Designing a nanobody against a peptidase C39 domain-containing protein

Target, a peptidase C39 domain-containing protein from the Microgenomates group: MRRVRQITIYHCGPAVLEMLASFYHVTLYQDQLVKTGKAASKLHTHGMTIDDLALAASKTLPSNLQFWYKHNSTARELAEIVNVHQHPVGVEWQGVFEEEEDEDSGHYSIVTQISLENNLIIMADPYRRYAGKDRSFPLNFFEERWWDVNEVINPQTKKKQALKDFHSFFLIVDKQFSFPERLSMTRGY

Starting nanobody, numbered sequentially along the chain: QVQLQESGGGLVQPGGSLRLSCAASGSLSNSLLVGWYRQVPGKERELVATIDKGGLKTFADSARGRFTISRGNAKNTVYLQMNNLKPEDTAVYYCWSVTLETPLEFTWGQGTQVTVSS

Backbone model:
Amino acid sequence: MRRVRQITIYHCGPAVLEMLASFYHVTLYQDQLVKTGKAASKLHTHGMTIDDLALAASKTLPSNLQFWYKHNSTARELAEIVNVHQHPVGVEWQGVFEEEEDEDSGHYSIVTQISLENNLIIMADPYRRYAGKDRSFPLNFFEERWWDVNEVINPQTKKKQALKDFHSFFLIVDKQFSFPERLSMTRGY
Amino acid sequence: QVQLQESGGGLVQPGGSLRLSCAASGSLSNSLLVGWYRQVPGKERELVATIDKGGLKTFADSARGRFTISRGNAKNTVYLQMNNLKPEDTAVYYCWSVTLETPLEFTWGQGTQVTVSS
Repeated sequence: MRRVRQITIYHCGPAVLEMLASFYHVTLYQDQLVKTGKAASKLHTHGMTIDDLALAASKTLPSNLQFWYKHNSTARELAEIVNVHQHPVGVEWQGVFEEEEDEDSGHYSIVTQISLENNLIIMADPYRRYAGKDRSFPLNFFEERWWDVNEVINPQTKKKQALKDFHSFFLIVDKQFSFPERLSMTRGY
Repeated sequence: QVQLQESGGGLVQPGGSLRLSCAASGSLSNSLLVGWYRQVPGKERELVATIDKGGLKTFADSARGRFTISRGNAKNTVYLQMNNLKPEDTAVYYCWSVTLETPLEFTWGQGTQVTVSS
């Protein structure tokens, strides 16, 4: 998997998709992903949601690749995909951008290694100063930050609502790959 | 494999301070994460503080605002500055590191006792 830098502070989601696709030697472009995810008008205020990323992936990936996601997961489930299936996984979390920062911000990164036994998580982070240098955290530190709250428009009421993403992960896999049914993965588009 | 040796533990009164040192037998520059755990007898080891390769620090809630972690100039030493110590900080303190290998390599020191008592 190639490590890439997000092109702006708003492109962490597109950068994660670019990296995930590169695991299959597929090249995606971050600005194109914003357009195909229909997020251009809200990018600077709301960024891209997992649904926006799924939409962008559905329109840009080769026909043999598929975006999948799960909400309300566990670190054990994440570790199964990363360790047993040896696959990088995107996560939505409260990122850490500066030393000892108190204010958190919704962010996307890729989990490349995880150990429950040793309380360790290793991530490819597309944020400019960390791009190309994988980051390490205590797993329990990550788990406390493994959420985000997004403002979205309810498609039925057309009103703003808060959407909390909790313990969310996503990945791109070959369509011939089968997840164990007990993981209850959701296919994106 | 790098070996880790803690020092600086001892007996201190509540509200006092201690500085723990962790000396490595080699460079810690290749370590992904270095930090401190502590263990009270009969309990599991718990995280206190970590510092990553880039200098980013993390703290357990019990340590936040009272403890700080730093690297020494030679990059083979890590310090834990503990201020405003409380009786509940009484534990054996372990230095810990992880290096990116296949599989990951984890190293523990032998521990240093900290006792906070009047």

However plausible they seem, all structures and binding effects here are computed predictions, not measurements.

What does L100R, in the nanobody's CDR3, do to the starting design? Prediction: computed binding goes up. The starting design has no reliable placement on the target, and R100 makes no lasting contact, so the contacts do not explain the gain. This mutant becomes the current lead.

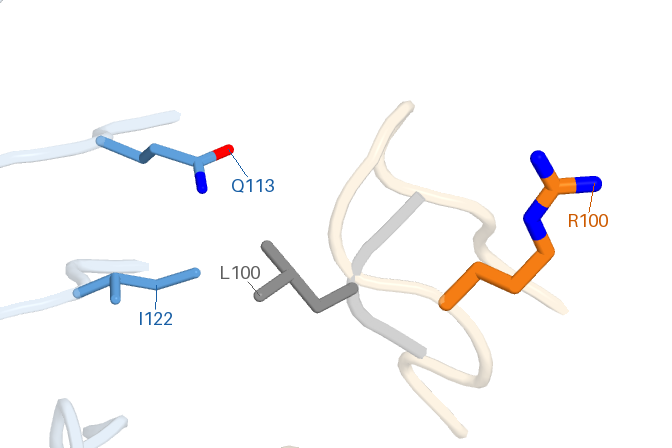
L100R with target Q113 and I122; in close-ups, the old side chain is gray, the new one orange and target residues blue. In every panel, a dashed line is a polar contact in that particular model; the discussion ignores those that don't recur across predictions.

How does V98F, also in CDR3, compare with the current lead? Prediction: the modelled interaction gets much weaker. V98 rests against target L120, whereas the mutant cannot be placed with confidence. An aromatic ring may be too bulky here.

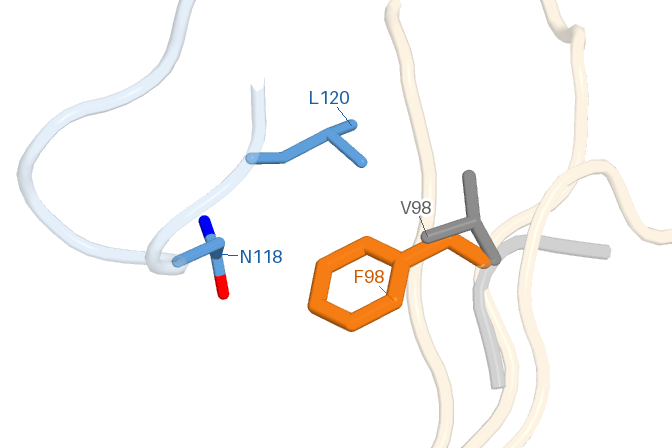
V98F laid onto the earlier design's pose, with target N118 and L120.

What happens with L33N in CDR1? Prediction: computed binding drops sharply. L33 lies against target S136, F137 and P138, and with asparagine the binding geometry becomes uncertain. A polar amide is probably a poor partner for this largely nonpolar patch.

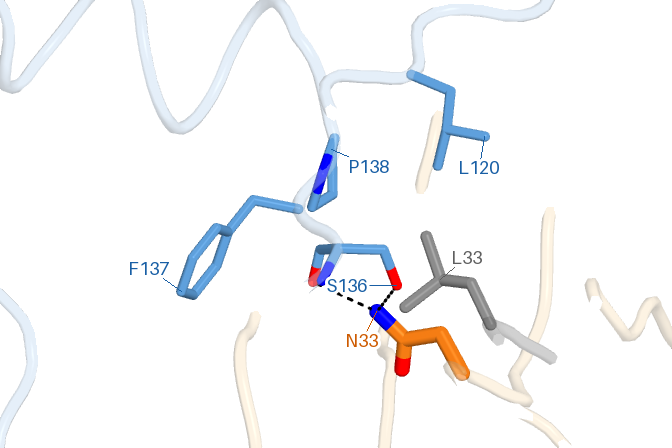
L33N with target S136, F137 and P138.

How does L33I fare? Prediction: it underperforms badly in silico. Isoleucine is as hydrophobic as leucine, yet no dependable pose emerges. It branches closer to the backbone, which suggests that the fit against target S136 to P138 depends on shape too.

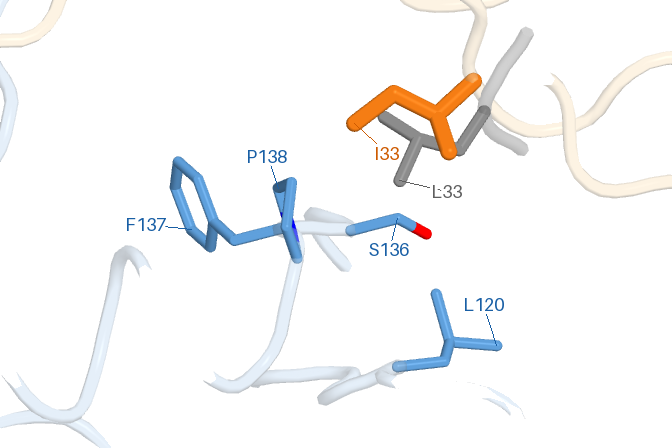
L33I with target S136, F137 and P138.

And L33R? Prediction: this substitution is expected to hurt, though less than asparagine or isoleucine. The pose is again unresolved. A long, charged side chain presumably cannot reproduce leucine's fit against target F137 and P138.

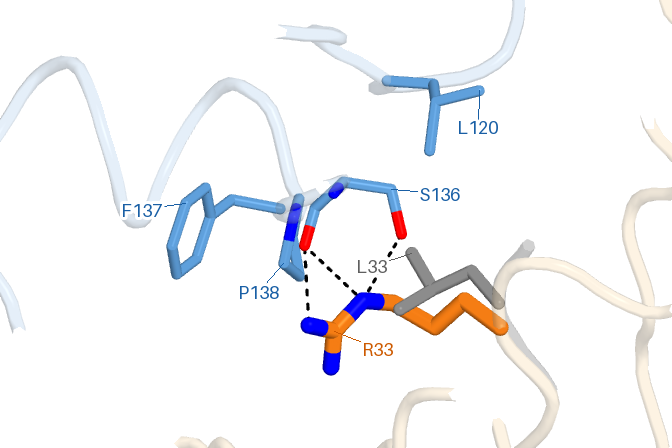
L33R with target S136, F137 and P138.

Back in CDR3, what is the effect of V98I? Prediction: computed binding falls steeply. Isoleucine adds just one carbon to the valine that meets target L120, but the complex is no longer well defined. Together with V98F, this points to little spare room.

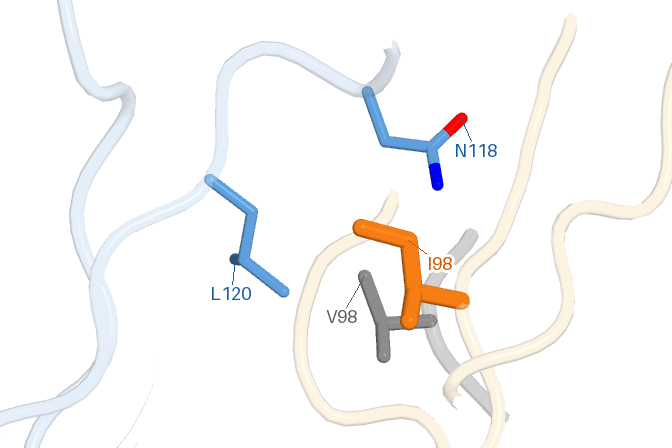
V98I with target N118 and L120.

What about L32I in CDR1? Prediction: the modelled interaction gets weaker. L32 only grazes target I122 and S136, yet the mutant lacks a reliable pose. Such light contact does not readily explain the loss.

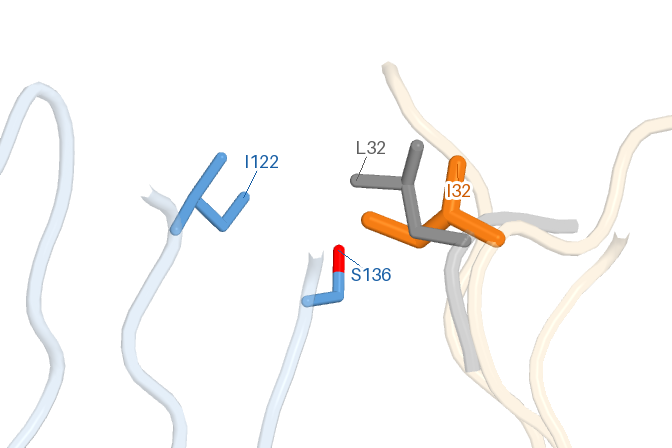
L32I with target I122 and S136.

What does G54F do in CDR2? Prediction: it outperforms the current lead by a wide margin in silico. G54 has no persistent contact, while F54 nestles against target Y130, K133 and R135, and its backbone hydrogen-bonds to target R129. The ring likely suits both the tyrosine and the long carbon stems of lysine and arginine. Nearby, nanobody K53 gains a hydrogen bond to the backbone of target D134, and nanobody L56 shifts from target V96 to Y130. This mutant is the new lead, carrying L100R and G54F.

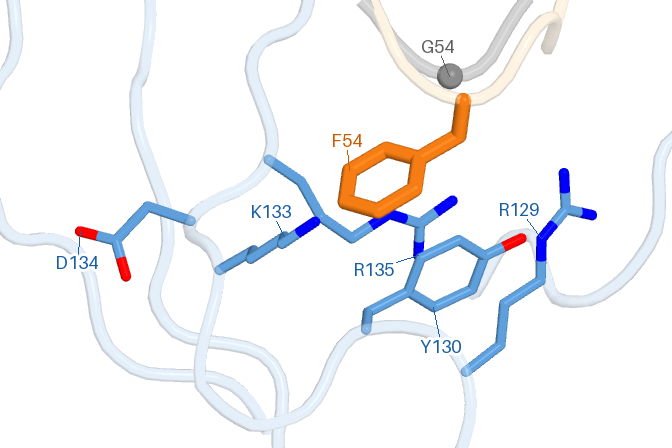
G54F with target R129, Y130, K133 and R135.

How does L56R, further along CDR2, fare? Prediction: it is expected to hurt considerably. L56 sits against target E98, E99 and Y130. Although glutamates might seem to invite an arginine, the mutant has no trustworthy placement. Leucine's nonpolar contact may matter more than a possible charge pair.

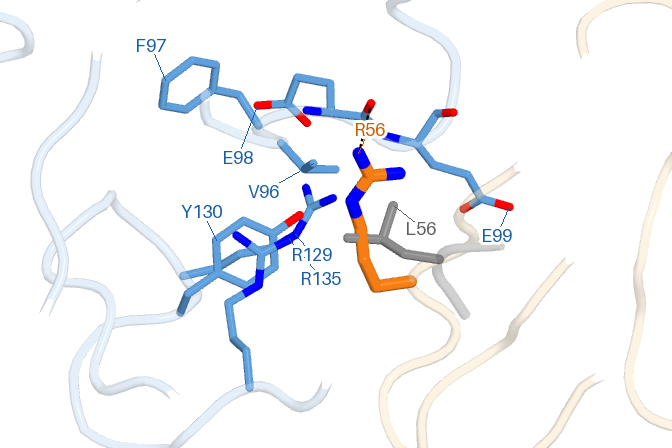
L56R with target E98, E99 and Y130.

What follows from L33F in CDR1? Prediction: computed binding goes far down. F33 touches the same target residues as leucine, S136, F137 and P138, but contacts shift elsewhere. Nanobody F106 leaves target L120 as nanobody W96 reaches it. Nanobody F54 adds contact with target R129, nanobody E101 hydrogen-bonds to target S136, and nanobody D61 moves away from the like charge of target E144. These apparent gains do not compensate, perhaps because the larger ring disturbs the overall fit.

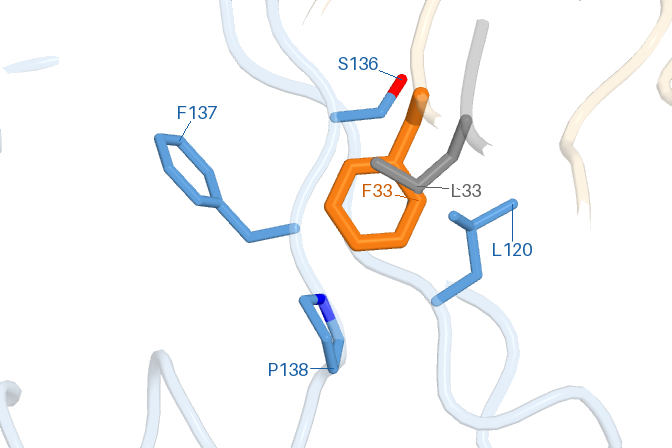
L33F with target S136, F137 and P138.

What does F54S do in CDR2? Prediction: the modelled interaction weakens greatly. Serine keeps none of phenylalanine's steady contacts with target R129, Y130, K133 and R135. Nanobody K53 loses its hydrogen bond to target D134, and nanobody L56 trades target Y130 for V96 and F137. Like glycine, serine seems too small to anchor the loop.

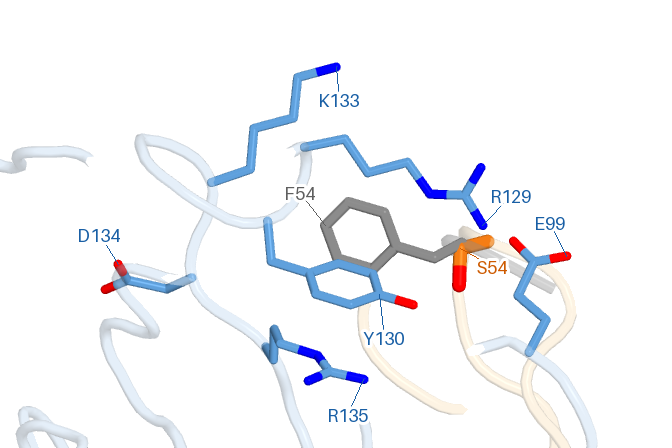
F54S with target R129, Y130, K133 and R135.

How does L56P compare? Prediction: it heavily underperforms the current lead in silico. Proline touches target V96 in place of E98, E99 and Y130. Nanobody D52 gains a salt bridge to target R135 and nanobody L104 meets target I122, but framework Y37 loses its hydrogen bond to target N119. Proline's short, rigid ring probably cannot match leucine's nonpolar reach.

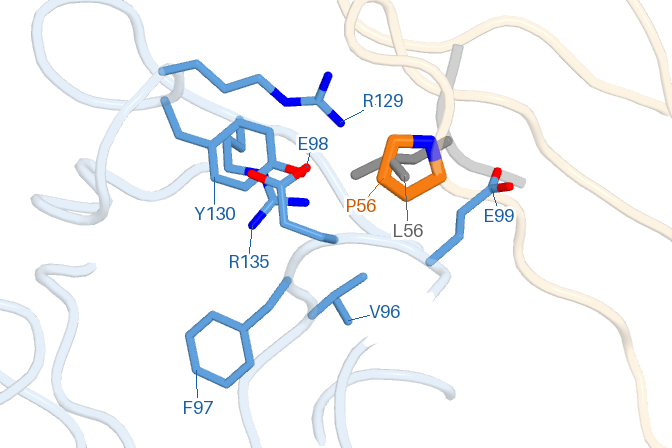
L56P with target V96, E98, E99 and Y130.

What is the effect of D52Y, also in CDR2? Prediction: a large drop in computed binding. D52 only brushes target S136, and tyrosine leaves the pose uncertain. The ring may crowd the interface, or the aspartate may help shape the loop; the contacts do not settle it.

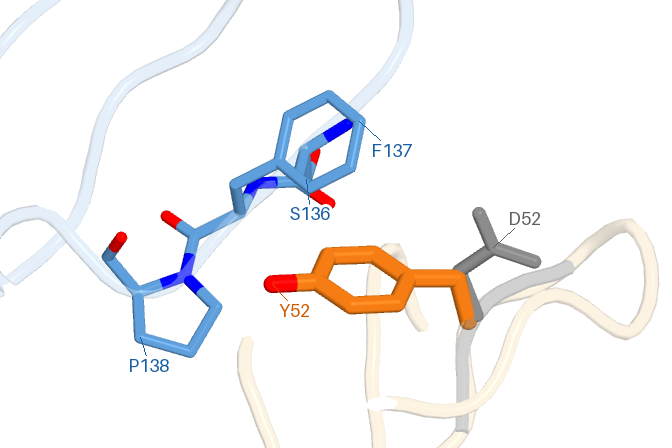
D52Y laid onto the earlier design's pose, with target S136, F137 and P138.

What about T58I in the same loop? Prediction: it is expected to help. T58 contacts target F141, while I58 reaches both F137 and F141. Isoleucine keeps threonine's branching but replaces the hydroxyl with a larger nonpolar group, which plausibly suits these aromatic rings. Nanobody L56 moves from target Y130 back to V96. The current lead now carries T58I alongside L100R and G54F.

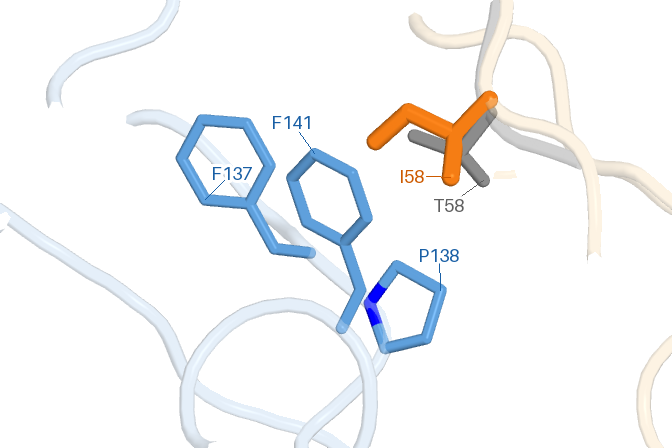
T58I with target F137, P138 and F141.

How does L32R in CDR1 fare? Prediction: computed binding goes down. R32 presses more fully than leucine against target I122 and S136 and hydrogen-bonds to the backbone of target D134, but nanobody K53 loses its own bond to that backbone. Nanobody I58 adds contact with target P138, and nanobody E101 is no longer near the like charge of target D134. Arginine may simply displace an existing bond, though that would not account for L32I.

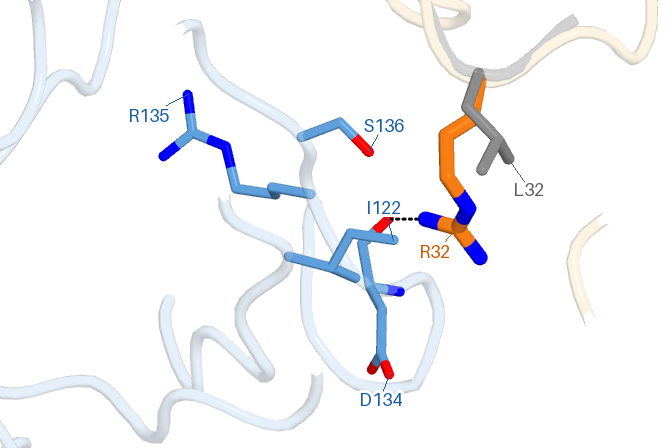
L32R with target I122, D134 and S136.

What does N30G do in the same loop? Prediction: computed binding stays about level. Neither asparagine nor glycine holds a contact with the target, consistent with a position outside the interface. The current lead keeps N30.

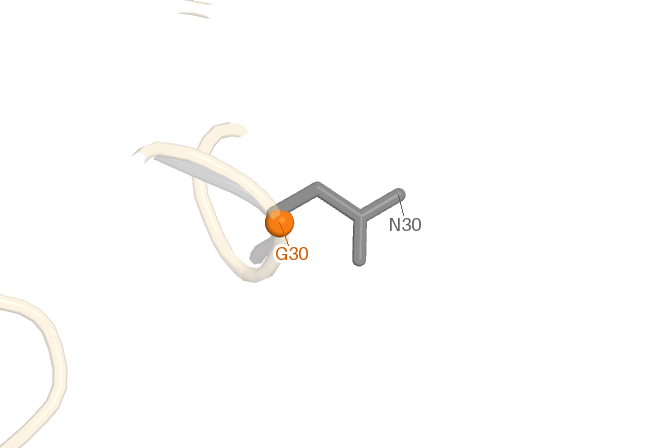
N30G, with no target residue close enough to be drawn.

What happens with L104F in CDR3? Prediction: the modelled interaction gets weaker. F104 keeps leucine's contacts with target Q113 and L120 and adds I122. Touching more of the target is evidently not enough, and the flat ring may fit less comfortably than leucine.

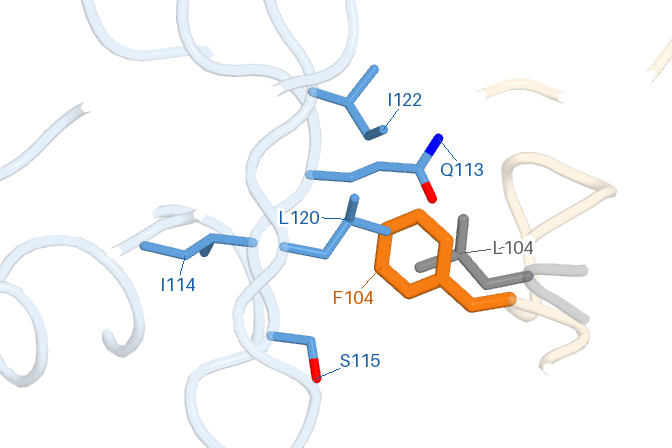
L104F with target Q113, L120 and I122.

The best design overall combines L100R, G54F and T58I. Its computed binding is far above that of the start, and its interface is predicted with confidence.

Final nanobody: QVQLQESGGGLVQPGGSLRLSCAASGSLSNSLLVGWYRQVPGKERELVATIDKFGLKIFADSARGRFTISRGNAKNTVYLQMNNLKPEDTAVYYCWSVTRETPLEFTWGQGTQVTVSS

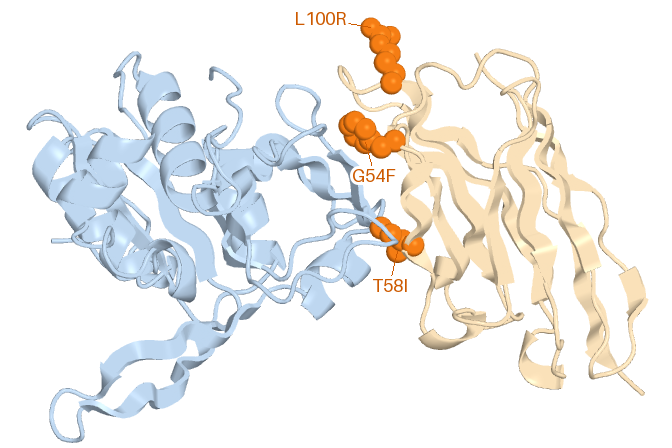
The whole final complex, with the target pale blue, the nanobody pale orange and side chains that differ from the start as orange spheres.

What, then, does this target want from a binder? The predictions favor a mostly hydrophobic face with closely matched shapes. In CDR2, they favor an aromatic F54 against target Y130, K133 and R135, a nonpolar I58 against target F137 and F141, and L56 beside target V96 and E99. Nanobody L33 covers target S136 and F137, with framework L47 against target P138. In CDR3, V98, L104 and F106 gather around target L120, and the small valine and the leucine are preferred to the larger replacements tried. Hydrogen bonds from nanobody K53 to the backbone of target D134 and from nanobody Y37 to target N119 complete the interface. Arginine is favored over leucine at nanobody position 100, although no contact explains why.

The predictions argue against a small residue at nanobody position 54, arginine or proline at 56, tyrosine at 52, and extra bulk at 98 or 104. They also favor leaving L32 and L33 alone, since even isoleucine is expected to hurt at both. Added contacts are worth pursuing only when the surrounding fit survives.